The binding site on this thioesterase domain-containing protein from Synergistales poses a mixed chemical problem. Its β-strands expose leucine, isoleucine, valine and tryptophan among charged side chains and backbone polar groups, so a binder has to cover nonpolar surface without stranding hydrogen-bonding partners. The binder here is a nanobody, numbered sequentially along its chain and not by an antibody scheme. All structures and outcomes come from computation, and none has been measured experimentally.

Target sequence: MRDEDLAQRLSVSVSTIRLDRALLGVPELRERMRKAVEQARSRLRSLKHEEVMGELLALEPNAWAISVMVPTKEMAFRHTDMVADHHIYSQASSLAVAVVEADLVVTGAARVRFRAPVRIGDKLIARAKVGTHKRNSYIVSVRSKVDEREVFVGKFIVVVLDGEKSA

Starting nanobody: QVQLQESGGGVVGPGGSLRLACAFSGRTNSINSVAWFRQTPGEERDFVAAITKSGDLTSYGDFVEGRFTITRDNAKNTVNLQMNFLKPEDTADYYCAALVRSGRRRASYYWGQGTQVTVSS

In the starting model, framework residues Phe37 and Phe47 rest against the target's Trp64, and framework Arg45 pairs with its Glu60. The three binding loops, CDR1 to CDR3, supply most other contacts. Each step modifies the reference, meaning the best design so far, and is compared with it.

## Step 1: L57H

The modelled complex with the L57H binder is likely looser than with the reference. The binder's Leu57, in CDR2, packs against the target's Val68 and Val70, and the variant has no reliably modelled pose. A polar imidazole probably suits these valines less well than an aliphatic chain.

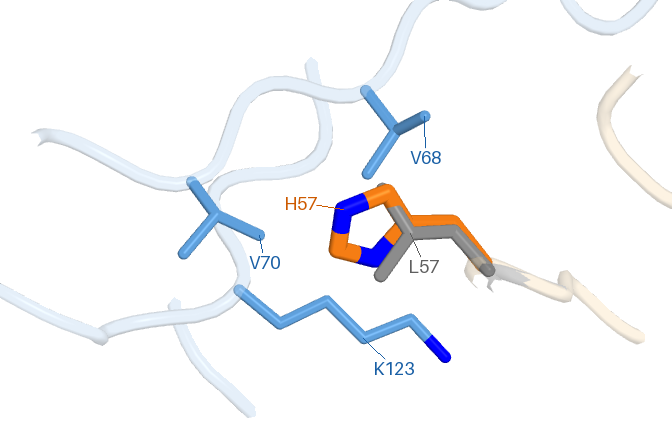
L57H overlaid on the earlier pose near target Val68, Val70 and Lys123, with the old side chain gray, the new one orange and target residues blue. Each close-up shows one of several predicted models, with close polar atoms joined by dashes; the text counts only contacts that most of the models share.

## Step 2: N32A+R105K

N32A+R105K is expected to lower affinity for the target. Asn32 in CDR1 has no persistent contact, while Arg105 in CDR3 lies against the target's His49. Lysine keeps the charge without the flat guanidinium group, but the variant's placement is uncertain and neither substitution can be singled out.

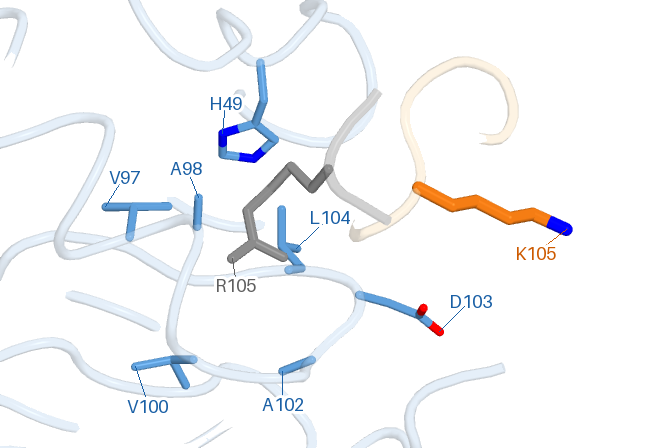
R105K overlaid on the earlier pose, with target residues including His49, Ala102 and Asp103.

## Step 3: N32L

The N32L variant is predicted to be about as able to bind as the reference, which is retained. Leucine grazes the target's Leu56, where asparagine had no steady partner, while the backbone hydrogen bond from binder Lys53 to target Glu55 disappears. Position 32 seems too peripheral for the added hydrophobicity to help.

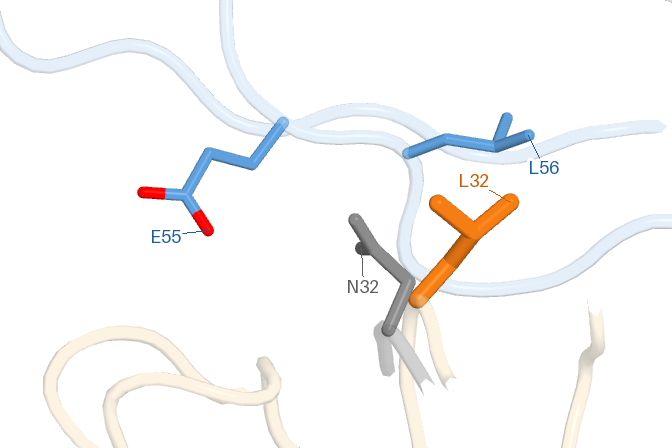
N32L beside target Glu55 and Leu56.

## Step 4: R105G+A107P

By the model's reckoning, R105G+A107P is a stronger binder, and it becomes the reference. Glycine gives up the contact with target His49, but Pro107 packs against target Leu56, which alanine only brushed. Binder Ser33 trades its bond to the target's Leu57 backbone for one to Glu55, and binder Leu57 gains contact with target Lys123. Flexible glycine and rigid proline may together settle CDR3 onto the strand, though their contributions cannot be separated.

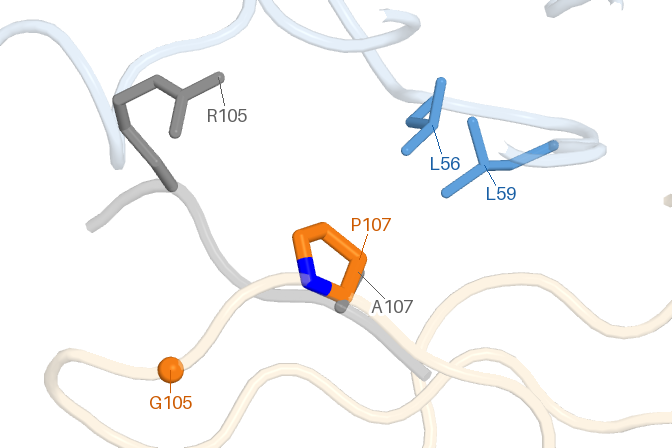
R105G+A107P near target Leu56 and Leu59, with the old binder overlaid on the new pose.

## Step 5: S33L

With S33L, the complex is predicted to be much looser than with the reference. Ser33 in CDR1 hydrogen-bonds to the target's Glu55 and Leu56 backbone and sits against its Leu57. No dependable pose emerges for the variant, plausibly because leucine removes the hydroxyl and adds bulk close to the strand.

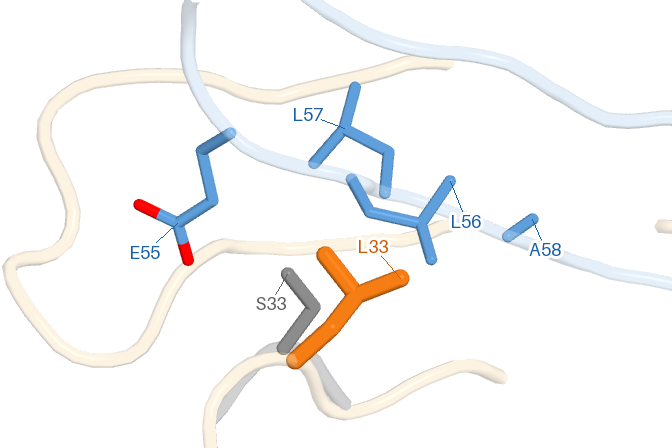
S33L overlaid on the earlier pose beside target Glu55 through Ala58.

## Step 6: L57Q+L99Y

L57Q+L99Y is expected to lower affinity sharply. Binder Leu57 covers the target's Val68, Val70 and Lys123, and Leu99 in CDR3 meets its Leu56. The variant cannot be placed with confidence. Either a polar amide at 57 or a larger ring at 99 could disturb this packing.

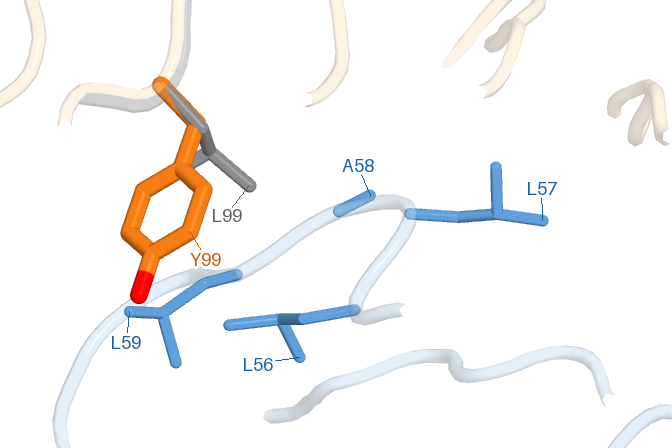
L99Y overlaid on the earlier pose beside target Leu56 through Leu59.

## Step 7: R101Y

R101Y is predicted to leave the binder better able to bind, and it is carried forward. Arg101 in CDR3 has no steady partner, whereas tyrosine packs against the target's His49, a contact surface given up in step 4. Its ring probably offers the imidazole a flatter, less mobile partner. Binder Ser33 also switches from target Glu55 back to the Leu57 backbone.

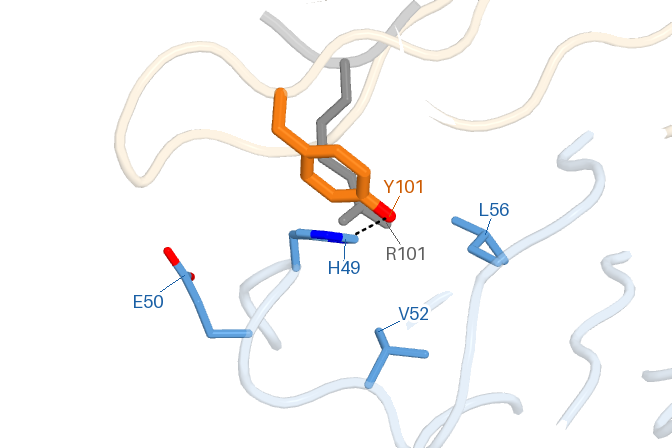
R101Y with target His49, Glu50, Val52 and Leu56.

## Step 8: N32H+S108K

The model rates N32H+S108K a much weaker binder than the reference. Histidine loses Asn32's marginal contact with target Glu55, and CDR3 position 108 has no lasting contact before or after. Binder Ser33 loses its bond to the target's Leu57 backbone, but so it did in step 4, and the contacts do not explain so large a decline.

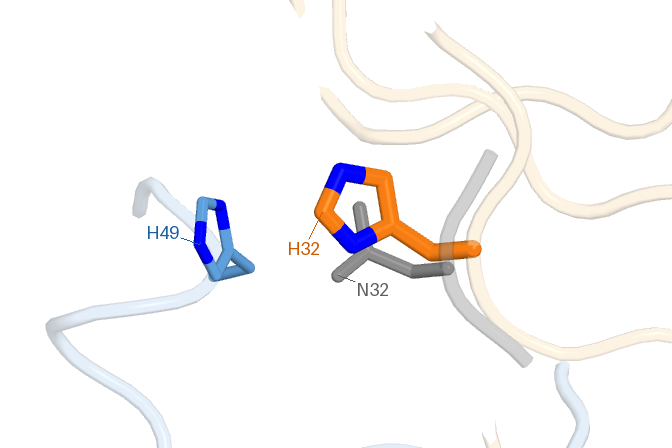
N32H shown with target His49.

## Step 9: A35H+R106W

The modelled complex bearing A35H+R106W is likely far looser than the reference complex. Ala35 in CDR1 lightly touches target Leu57. Arg106 in CDR3 hydrogen-bonds to the target backbone at Ala98, Val100 and Ala102 and lies against Glu101. The variant has no trustworthy pose. Tryptophan cannot reproduce arginine's array of donors, and histidine may crowd the strand, so either could be responsible.

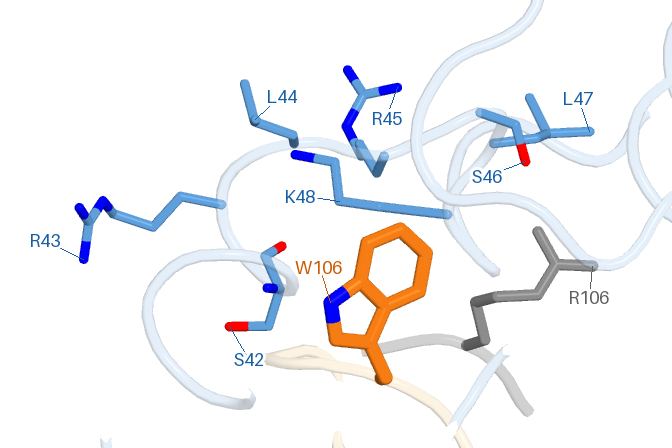
R106W overlaid on the earlier pose, with target Ser42 through Lys48.

## Step 10: S33D+L57I

S33D+L57I is expected to reduce affinity greatly, and the variant's position is unresolved. In the reference, Ser33 bonds to the backbone of target Leu56 and Leu57. Aspartate cannot donate to backbone carbonyls and would bring negative charge near target Glu55. Isoleucine's different branching could also spoil the binder's fit against Val68, Val70 and Lys123.

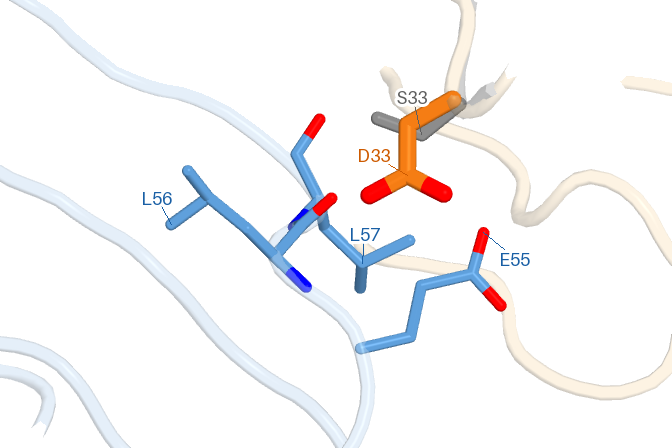
S33D overlaid on the earlier pose beside target Glu55, Leu56 and Leu57.

## Step 11: T58S+R104S

The T58S+R104S variant is predicted to bind better and becomes the reference. CDR2 position 58 keeps its backbone hydrogen bond to target Lys123. In CDR3, Ser104 just reaches target Lys48, where arginine had no stable contact. Binder Pro107 gains packing on target Leu59, while Arg106 leaves target Glu101. A slight resettling of CDR3 may account for the gain, but neither substitution is isolated here.

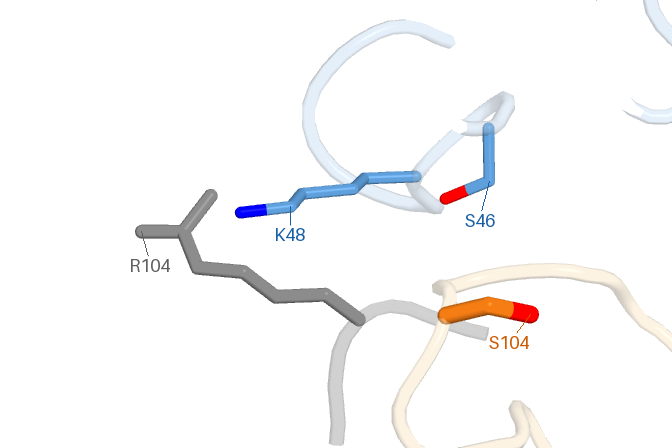
R104S near target Ser46 and Lys48.

## Step 12: A50Y+L99Y

By the model's reckoning, A50Y+L99Y is a far weaker binder than the reference. Ala50 in CDR2 and Leu99 pack against the target's Leu57 and Leu56, respectively. No convincing pose is found with two tyrosines, which may overfill the space along this strand. L99Y also features in step 6, but again with a partner, so its own cost is unknown.

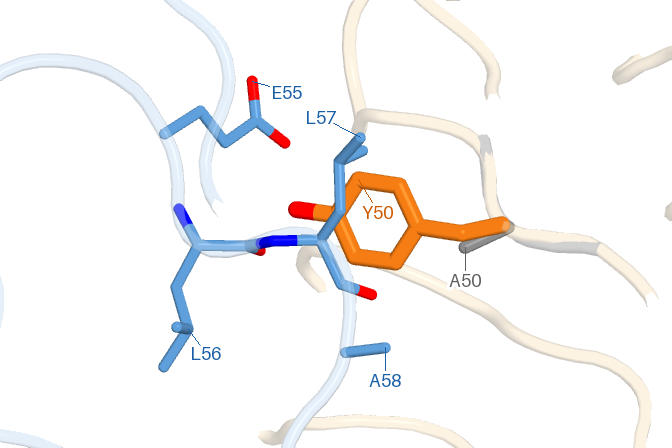
A50Y overlaid on the earlier pose beside target Glu55 through Ala58.

## Step 13: Y109L

The Y109L complex is computed to be much looser than the reference complex. Tyr109 in CDR3 hydrogen-bonds to the backbone of target Leu59, and the variant lacks a well-defined pose. Leucine has neither the hydroxyl nor the ring's reach, suggesting that hydrophobicity alone is insufficient here.

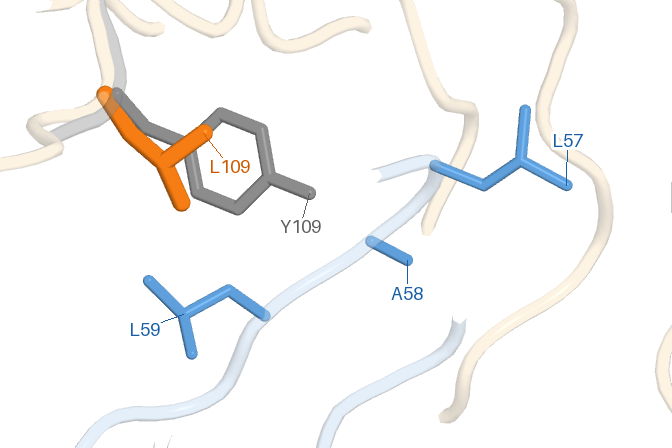
Y109L overlaid on the earlier pose beside target Leu57, Ala58 and Leu59.

## Step 14: L99M+S104R

L99M+S104R is expected to leave affinity essentially intact, and the reference stands. Methionine keeps leucine's contact with target Leu56 and extends to Ala58, consistent with a flexible chain fitting here. Arg104 replaces serine's faint contact with target Lys48 with a salt bridge to Asp103, but also approaches the target's positively charged Arg45. Attraction and repulsion may offset each other.

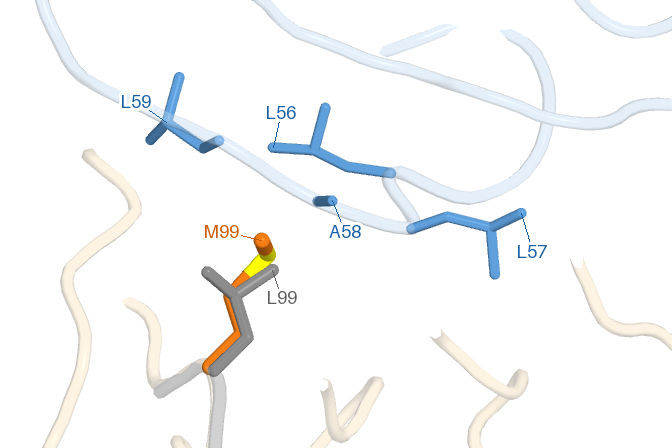
L99M beside target Leu56 through Leu59.

## Step 15: S59Y

S59Y is predicted to improve binding, and the variant becomes the reference. Ser59 in CDR2 only hydrogen-bonds to target Arg127. Tyrosine keeps a bond to that residue and adds packing on the target's Leu57, Ile66 and Ile125. Covering this nonpolar patch apparently outweighs the loss of the backbone hydrogen bond between binder Tyr60 and Arg127.

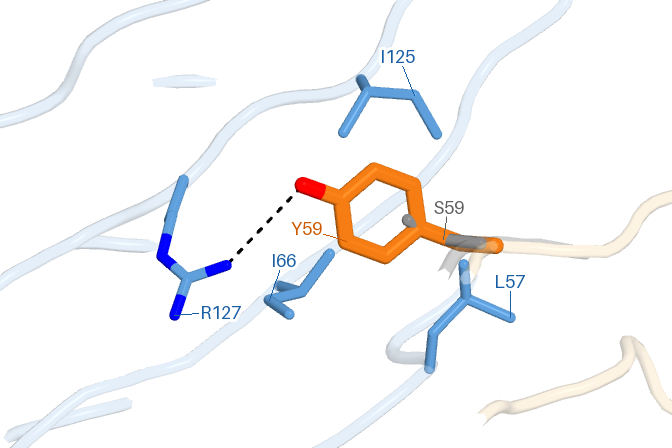
S59Y with target Leu57, Ile66, Ile125 and Arg127.

## Step 16: S58L+Y101L

In the model, S58L+Y101L binds far more weakly than the reference. Leu101 still contacts target His49, but the pose shifts and two backbone hydrogen bonds disappear, from binder position 58 to target Lys123 and from binder Lys53 to target Glu55. CDR2 appears to be displaced, although either substitution could cause the movement.

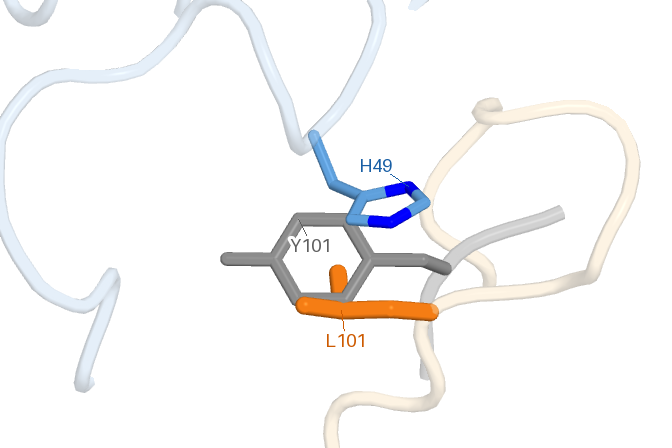
Y101L near target His49, with the old binder overlaid on the new pose.

## Step 17: S58Q

The modelled complex with S58Q is likely no different in strength from the reference, which is kept. Glutamine preserves the hydrogen bond to target Lys123. That bond uses the binder's backbone, which probably explains why threonine, serine and glutamine all support it.

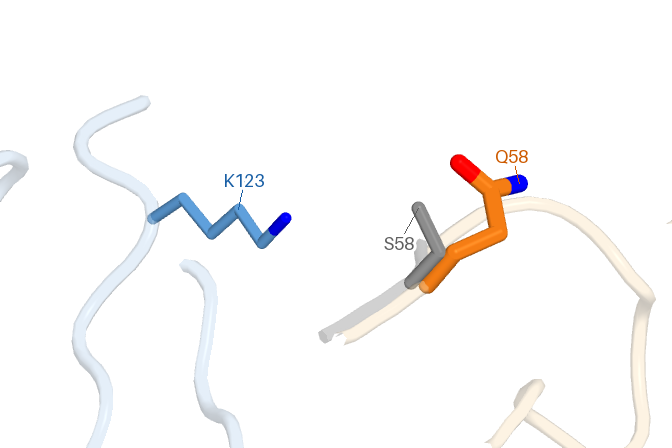
S58Q beside target Lys123.

## Step 18: A50R+L57I

A50R+L57I is expected to lower affinity substantially, and no reliable pose is obtained. Arginine puts a long, charged chain where Ala50 meets target Leu57, while isoleucine reshapes the binder's contact with target Val68 and Val70. As in step 10, the effect of L57I cannot be separated from that of its partner.

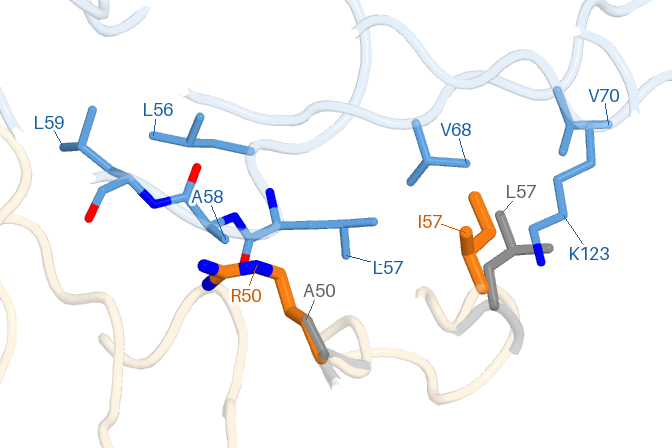
A50R+L57I overlaid on the earlier pose, with target Leu56 through Leu59, Val68, Val70 and Lys123.

## The resulting design

The best design is the reference from step 15, carrying T58S+S59Y+R101Y+R104S+R105G+A107P. It is predicted to bind far better than the starting nanobody, with a confidently modelled interface.

Final nanobody: QVQLQESGGGVVGPGGSLRLACAFSGRTNSINSVAWFRQTPGEERDFVAAITKSGDLSYYGDFVEGRFTITRDNAKNTVNLQMNFLKPEDTADYYCAALVYSGSGRPSYYWGQGTQVTVSS

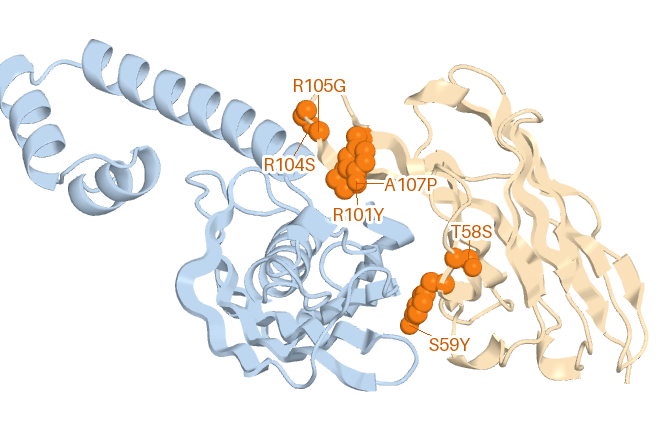
The whole final complex, with the target pale blue, the binder pale orange and side chains that differ from the start as orange spheres.

## What the target wants

The predictions favor close packing along the target strand from Glu55 to Glu60, secured by hydrogen bonds to its backbone. On the binder, this means a small hydroxyl side chain at 33, tyrosine at 109, alanine at 50, leucine or possibly methionine at 99, and proline at 107 alongside glycine at 105. Framework Phe37, Phe47 and Arg45 keep their contacts in the final model, though none is varied.

Beyond that strand, the predictions favor tyrosine at 59 over the target's Leu57, Ile66 and Ile125, tyrosine at 101 against His49, leucine at 57 against Val68 and Val70, and arginine at 106 near Asp103. Position 58 contributes through its backbone and accepts several polar side chains.

The clearest changes to avoid, each predicted to be harmful alone, are leucine at 33 or 109 and histidine at 57. Bulk at 35, 50 or 99, negative charge at 33 and tryptophan at 106 also look unfavorable, although that evidence comes only from paired substitutions.